# Side-chain substitutions in a nanobody against the repressor YvoA

A glutamine near the end of a helix stands out among its mostly nonpolar neighbours on the target, the HTH-type transcriptional repressor YvoA from Eubacteriales. The binder is a nanobody of 117 residues. Every structure and binding outcome described here is computed, and none is measured.

Target sequence: MIILDYQDRRPIYEQITEKFRTLIYQGALPAGSRLPSVRQLAMELSINPNTIQRAYMTLEQEGLIYPVKGKGNFVAETQQIQEKSKEDFRKEFLELVRRGINTGMTEEELMTLVQKGYEEEQR

Starting nanobody: EVQLVESGGGLVQPGRSLTLSCAASGFTVKEAAMGWYRQAPGKQRELVAAIFLSLIYIADSVKGRFTISRDNAKNSIYLQMNSLRPEDTALYYCAALVDLDSGKRYWGQGTQVTVSS

Predicted complex (target, then binder):
Amino acid sequence: MIILDYQDRRPIYEQITEKFRTLIYQGALPAGSRLPSVRQLAMELSINPNTIQRAYMTLEQEGLIYPVKGKGNFVAETQQIQEKSKEDFRKEFLELVRRGINTGMTEEELMTLVQKGYEEEQR
Amino acid sequence: EVQLVESGGGLVQPGRSLTLSCAASGFTVKEAAMGWYRQAPGKQRELVAAIFLSLIYIADSVKGRFTISRDNAKNSIYLQMNSLRPEDTALYYCAALVDLDSGKRYWGQGTQVTVSS
Repeated sequence: MIILDYQDRRPIYEQITEKFRTLIYQGALPAGSRLPSVRQLAMELSINPNTIQRAYMTLEQEGLIYPVKGKGNFVAETQQIQEKSKEDFRKEFLELVRRGINTGMTEEELMTLVQKGYEEEQR
Repeated sequence: EVQLVESGGGLVQPGRSLTLSCAASGFTVKEAAMGWYRQAPGKQRELVAAIFLSLIYIADSVKGRFTISRDNAKNSIYLQMNSLRPEDTALYYCAALVDLDSGKRYWGQGTQVTVSS
């Protein structure tokens, strides 16, 4: 797996932003974790520092990281991030349930799929 | 196929050291978000240490005693556990976020660490 895919059609700064967002939402970078400096990460990935700066600014605007003067950028509190992620998921899930009902799926069928999903993750 | 295989667990006396290893296949550890989790009986699984590029996280409960490292040539990560205490007794799991776009986390089988007199 490569963190950056130059054959991916998305701009590089967007790929970096998305990968850090995933790490933060999944709890792999807990609150209080210090991110690499813009310069260090740019060197590690062999890309323009301005690209990293743009990604970090986007993460900050989304509330996922915060700067501490003289110390760098840090991951924001995980609880707020998890609640935001759960809220977004709830909205998407209810829309999907509505479409399932319109297709003729019963409540029992939908609940069975939920249970199956949990069982597959326990593998 | 993604696989993670932990090793190095065992029974040790308090104050001693252990090194856990996690050998990965089906992906390159250099570019993955890798971590060590532990689960003691009756407790929730908790993240102990993580590594991603130059970023390292160590949980406060083990800071100063545990370190995480990566060996790209062996495609492996390690957890060095020093000054072990009875409360470190747990099943230790290696985990990976290989495809960050999917967010799917892969788990190893776990290796037991038991610290007792």

Numbering is sequential along each chain and follows no antibody scheme. Each trial is compared with the baseline, the best design up to that point. The first baseline is the starting nanobody, which cannot be placed on the target with confidence.

## Trial 1: S54R

Modelling suggests that, upon the S54R substitution in CDR2, the binder loses affinity for the target. A small hydroxyl side chain gives way to a long, positively charged one. Neither design has a dependable pose, so contacts cannot explain the loss, and S54 stays.

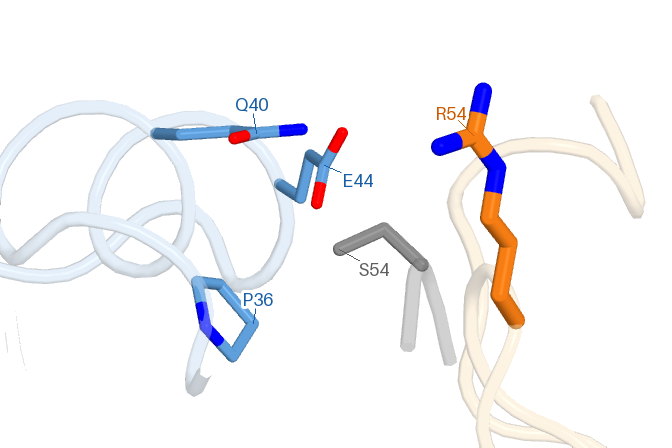
S54R is shown with the old side chain in gray, the new one in orange and target residues P36, Q40 and E44 in blue. Only one of the repeated predictions is pictured each time, with dashes for its possible hydrogen bonds; some don't hold up in repeat predictions, and the text doesn't count them.

## Trial 2: E31V

E31V, in CDR1, is a probable impairment to predicted binding. Valine removes a negative charge and puts a short, branched hydrocarbon in its place. The binder's position is uncertain before and after, and the substitution is dropped.

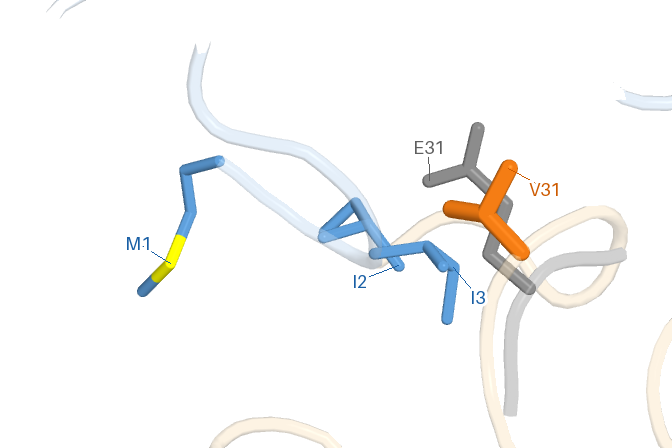
E31V is shown with target residues M1, I2 and I3.

## Trial 3: E31Y

If the binder instead carries E31Y, it is expected to bind the target less strongly. A large aromatic residue thus fares poorly here, as a small aliphatic one does. Glutamate's charge or flexibility may be useful, although there is no reliable pose to support that inference. The baseline keeps E31.

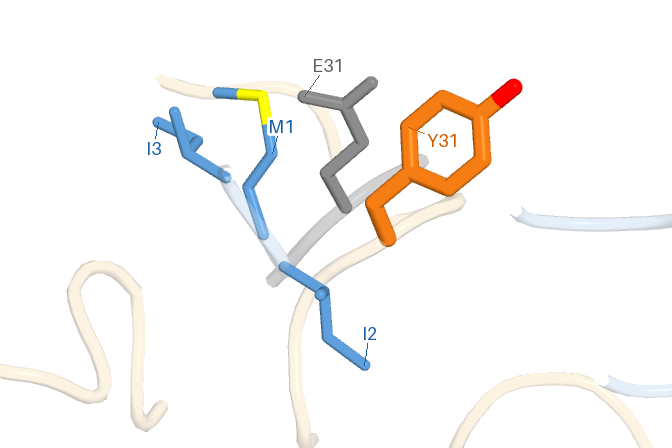
E31Y is drawn alongside target residues M1, I2 and I3.

## Trial 4: V98Y and L100H

The pairing of V98Y and L100H appears detrimental to predicted binding. Two aliphatic CDR3 side chains become more polar rings. Their effects cannot be separated, the complex remains poorly defined, and neither is carried forward.

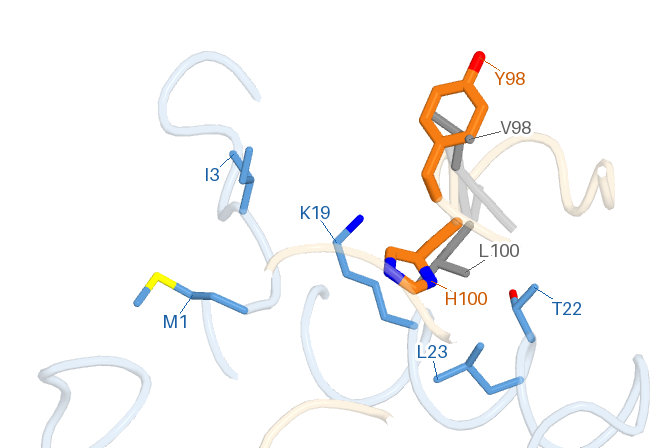
V98Y and L100H are shown with target residues M1, I3, K19, T22 and L23.

## Trial 5: L100G

For the binder in complex with the target, L100G is predicted to be an affinity-reducing change. Glycine removes the side chain and loosens the CDR3 backbone. Together with the previous trial, this suggests a use for nonpolar bulk at position 100, though neither design offers trustworthy contacts. L100 is retained.

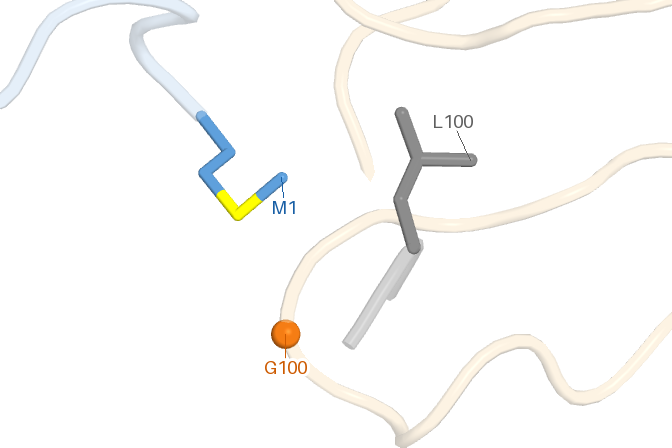
L100G is shown with target residue M1, with the old binder laid onto the new pose.

## Trial 6: A32L

Next to the baseline, the A32L variant is predicted to bind the target worse. Leucine needs more room than alanine and might crowd CDR1, but without a settled pose that is conjecture. The alanine stays.

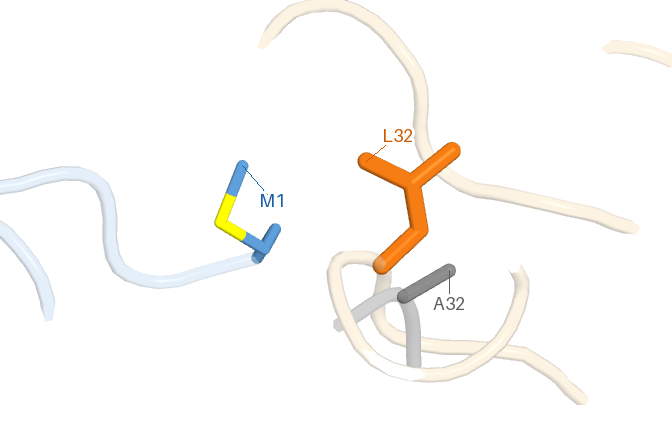
A32L is drawn with target residue M1.

## Trial 7: L97S

Modelling suggests that the binder loses affinity upon L97S. This CDR3 position becomes smaller and polar, which could remove hydrophobic packing within the nanobody or against the target. The uncertain structures cannot distinguish the two, and L97 remains.

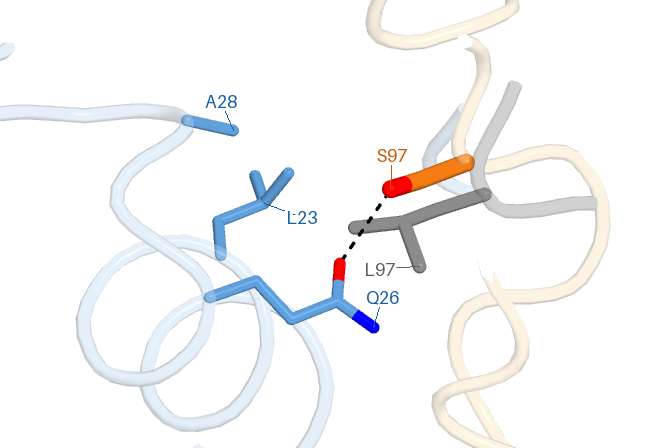
L97S is shown with target residues L23, Q26 and A28.

## Trial 8: R105Y

R105Y is computed to be a probable impairment. A flexible, positively charged hydrogen-bond donor in CDR3 becomes a neutral aromatic residue. No target partner can be assigned reliably to either, so the cause is unresolved, and the baseline keeps its arginine.

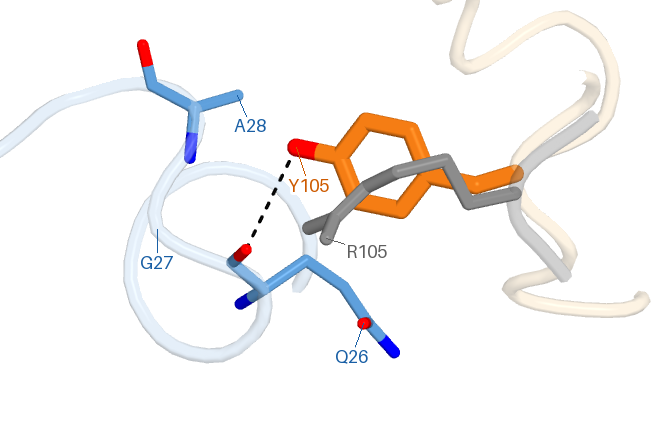
R105Y appears with target residues Q26, G27 and A28.

## Trial 9: F27I

If the binder is changed by F27I, it is expected to bind less strongly. A phenylalanine at the start of CDR1 often supports that loop in antibody domains, and isoleucine may fill the space less well. No dependable contacts test this idea. The substitution is set aside.

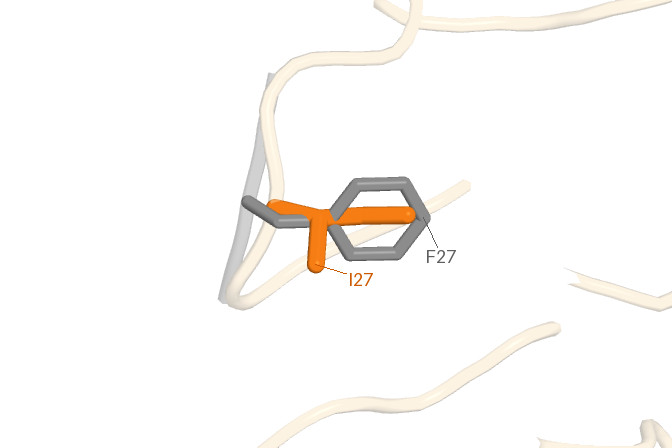
F27I is shown with the old binder laid onto the new pose and no target residue near enough to draw.

## Trial 10: Y57M

Y57M appears detrimental to modelled binding. Methionine keeps some hydrophobic character at this CDR2 position but lacks tyrosine's flat ring and hydroxyl. With the binder's placement still in doubt, the loss cannot be traced to either feature, and the starting nanobody remains the baseline.

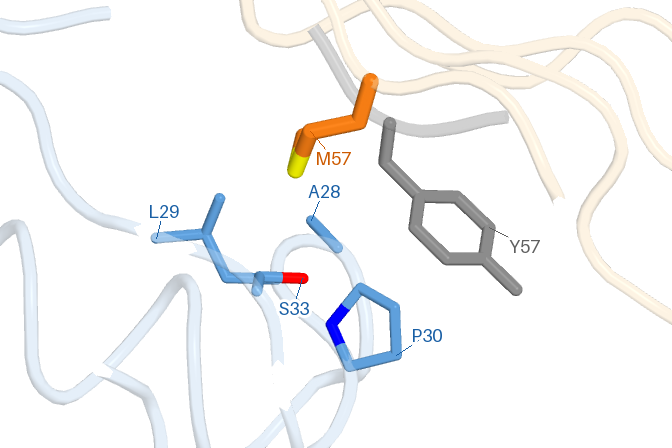
Y57M is shown with target residues A28, L29, P30 and S33.

## Trial 11: L55Y

In complex with the target, L55Y is predicted to be an affinity-enhancing change. The leucine design has no reliable placement, whereas the variant takes up a defined one, in which Y55 of CDR2 rests against target L29 and P36 and forms a hydrogen bond with target S33.

Tyrosine plausibly suits this target loop because it matches its mixed chemistry, offering a ring to the leucine and proline and a polar group to the serine. The L55Y variant becomes the baseline.

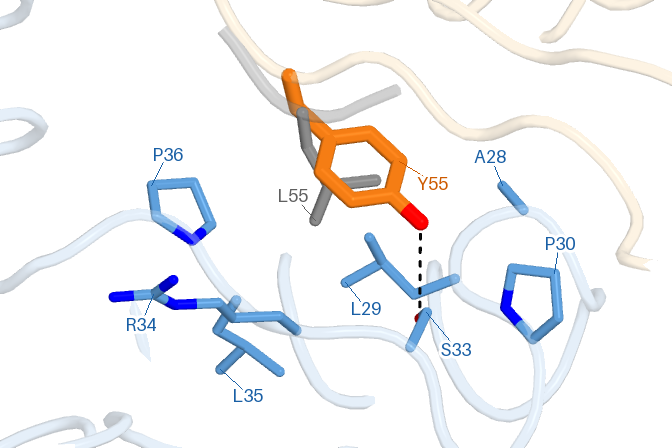
L55Y is shown with target residues including L29, S33, R34 and P36.

## Trial 12: F52L

Next to the new baseline, the F52L variant is predicted to bind the target better. In CDR2, F52 lies against target F20, L23 and L29, while the smaller L52 meets target I3 instead. Elsewhere, binder E31 gains packing against target M1, and binder Y57 loses its packing against target S33.

The contacts therefore shift toward the target's N-terminus. Leucine may let the binder settle more comfortably there, even though it gives up the ring's hydrophobic partners. F52L is carried forward with L55Y.

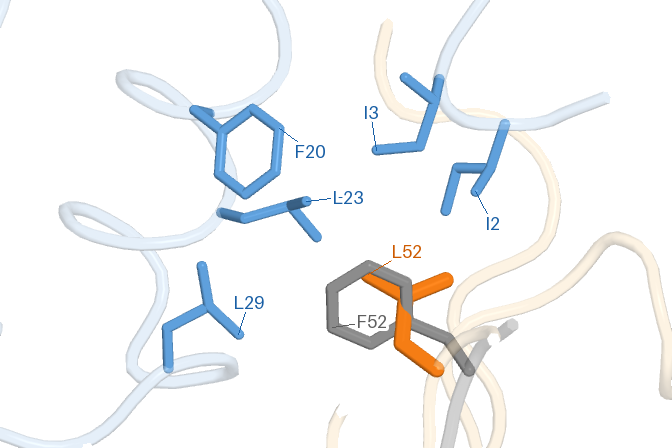
F52L is drawn with target residues I2, I3, F20, L23 and L29.

## Trial 13: L97T

Modelling suggests that, upon L97T, the binder loses a great deal of affinity. In the baseline, L97 only grazes target I2, L23, Q26 and A28, yet with threonine the binder can no longer be placed reliably. Such light contacts do not by themselves explain so large a loss. Leucine may help shape CDR3 over this largely nonpolar patch in a way that a shorter, polar residue cannot. L97 stays.

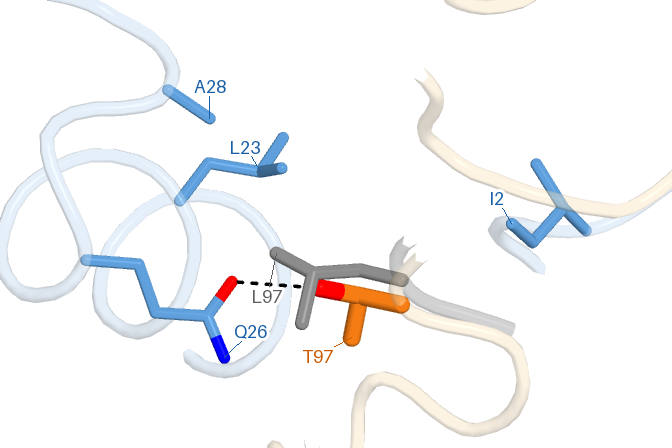
L97T is shown with target residues I2, L23, Q26 and A28.

## Trial 14: L97G

L97G is a probable impairment to predicted binding, and a large one. Glycine removes the side chain that brushes target I2, L23, Q26 and A28, and the pose again becomes uncertain. Serine, threonine and glycine all lack leucine's hydrophobic bulk, which is a plausible common cause of their losses. The baseline is unchanged.

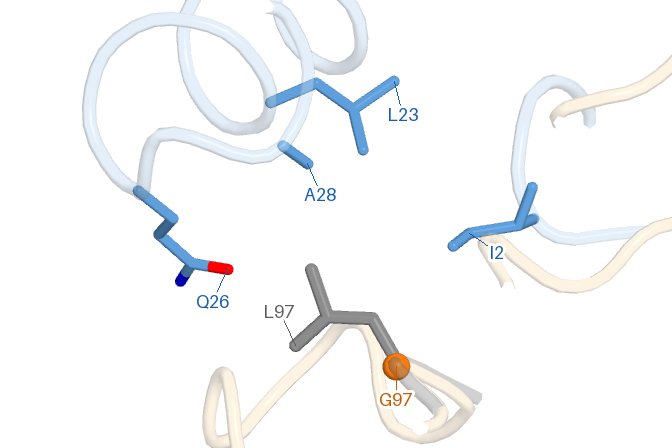
L97G is shown with target residues I2, L23, Q26 and A28, with the variant laid onto the earlier design's pose.

## Trial 15: L97R and R105T

If the binder carries both L97R and R105T, it is expected to bind far less strongly. The baseline has the light contacts of L97 and a hydrogen bond from binder R105 to the backbone of target Q26, whereas the variant has no well-defined interface.

Arginine at 97 would bring a charge to a mostly nonpolar patch, and threonine at 105 is probably too short to keep the hydrogen bond. Either or both could be responsible, and neither is kept.

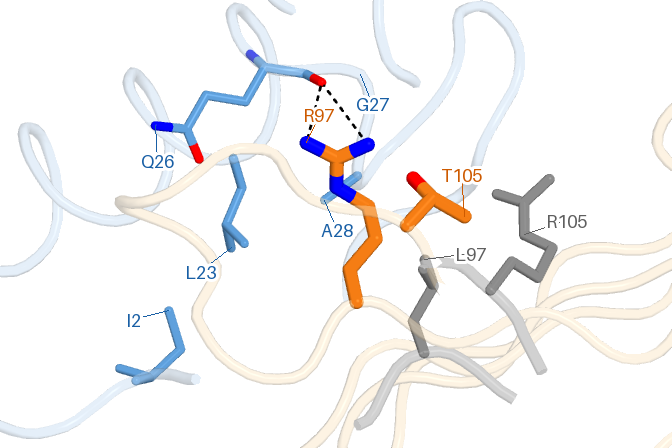
L97R and R105T appear with target residues I2, L23, Q26, G27 and A28.

## Trial 16: Y55A and L100D

Combining Y55A with L100D appears severely detrimental to predicted binding. In the baseline, binder Y55 lies along target L29, S33, R34 and P36 and hydrogen-bonds to S33, while binder L100 nestles against target I2, K19, T22 and L23. The variant loses its defined placement.

Alanine discards both ring and hydroxyl, and aspartate would be a poor replacement for leucine's packing even with target K19 nearby. Earlier trials suggest that both positions matter, but this one cannot apportion the loss. Y55 and L100 remain.

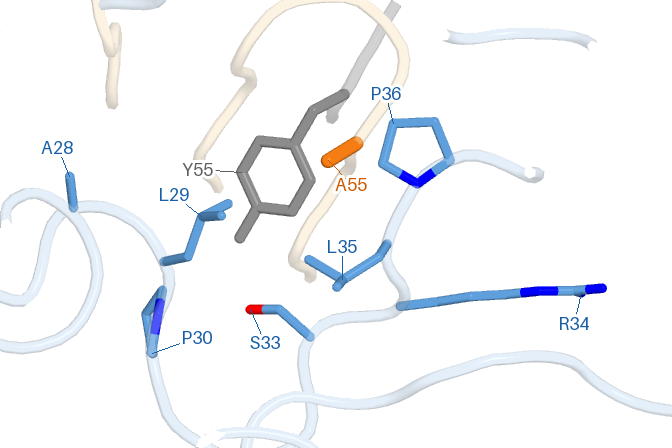
Y55A is shown with target residues including L29, S33, R34 and P36.

## Trial 17: A33W and G103L

For the binder in complex with the target, A33W with G103L is predicted to be a strongly affinity-enhancing change. In CDR1, A33 makes only glancing contact with target I2 and L23, whereas W33 presses against target L23 and A28 and hydrogen-bonds to the A28 backbone. In CDR3, G103 scarcely reaches target Q26, whereas L103 packs against it. The neighbouring binder residue K104 also gains packing against target R123.

Both substitutions appear to fill space that small residues leave open. Tryptophan offers a broad nonpolar face together with a hydrogen-bond donor, and leucine can cover the hydrocarbon portion of a glutamine. Neither is tested alone, so the gain belongs to the pair, and both are kept.

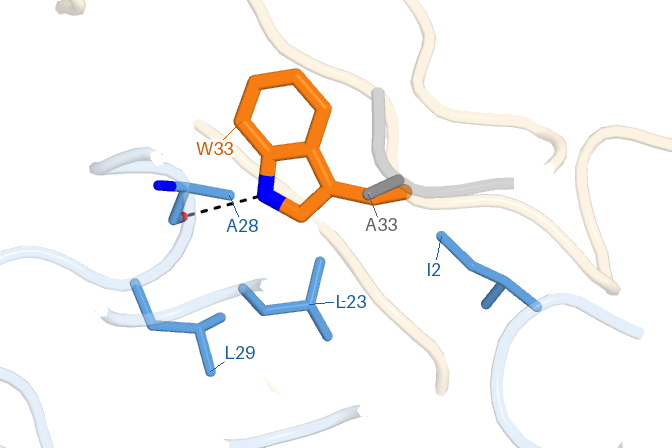
A33W is drawn with target residues I2, L23, A28 and L29.

## The design with A33W, F52L, L55Y and G103L

The best design overall combines these four substitutions. It is predicted to bind far better than the starting nanobody, and its interface is modelled with confidence.

Final nanobody: EVQLVESGGGLVQPGRSLTLSCAASGFTVKEAWMGWYRQAPGKQRELVAAILLSYIYIADSVKGRFTISRDNAKNSIYLQMNSLRPEDTALYYCAALVDLDSLKRYWGQGTQVTVSS

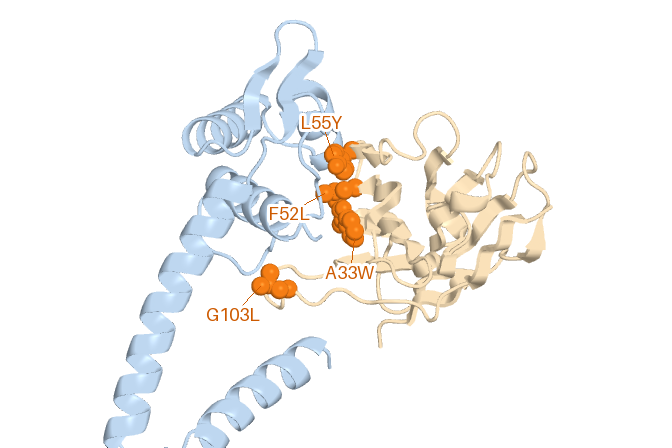
The whole final complex is shown with the target in pale blue, the binder in pale orange and the side chains that differ from the start as orange spheres.

## What the target wants from a binder

The predictions favor aromatic side chains that can both pack and hydrogen-bond along the target loop from A28 to P36. Tyrosine at binder position 55 has the most direct support, and tryptophan at 33 is favored in company with leucine at 103, which covers target Q26. Binder Y57 and the framework residue L47 extend this surface by meeting target P30.

Around the target's N-terminus and the helix bearing L23, the predictions favor leucines. Binder L52 meets target I3 and is preferred to phenylalanine, while binder L100 spans target I2, K19, T22 and L23. Binder L97 is preferred to every replacement tried, despite its light contacts. On another helix, target L45 receives binder L53, a position not varied here.

Polar contacts complete the modelled interface. Binder E31 packs against target M1 and forms a backbone-to-backbone hydrogen bond with target I2, and binder S54 lies against target Q40 and hydrogen-bonds to target E44. Binder R105 reaches the target backbone at Q26, as binder K104 does at Q122 and R123. Binder D101 forms a salt bridge with target K19 but sits near the like charge of target D5, and its net value is untested.

The predictions disfavor small, polar or charged replacements for the binder's leucines at 97 and 100, valine or tyrosine at 31, leucine at 32 and arginine at 54. They favor keeping the rings at 27, 55 and 57 and the arginine at 105.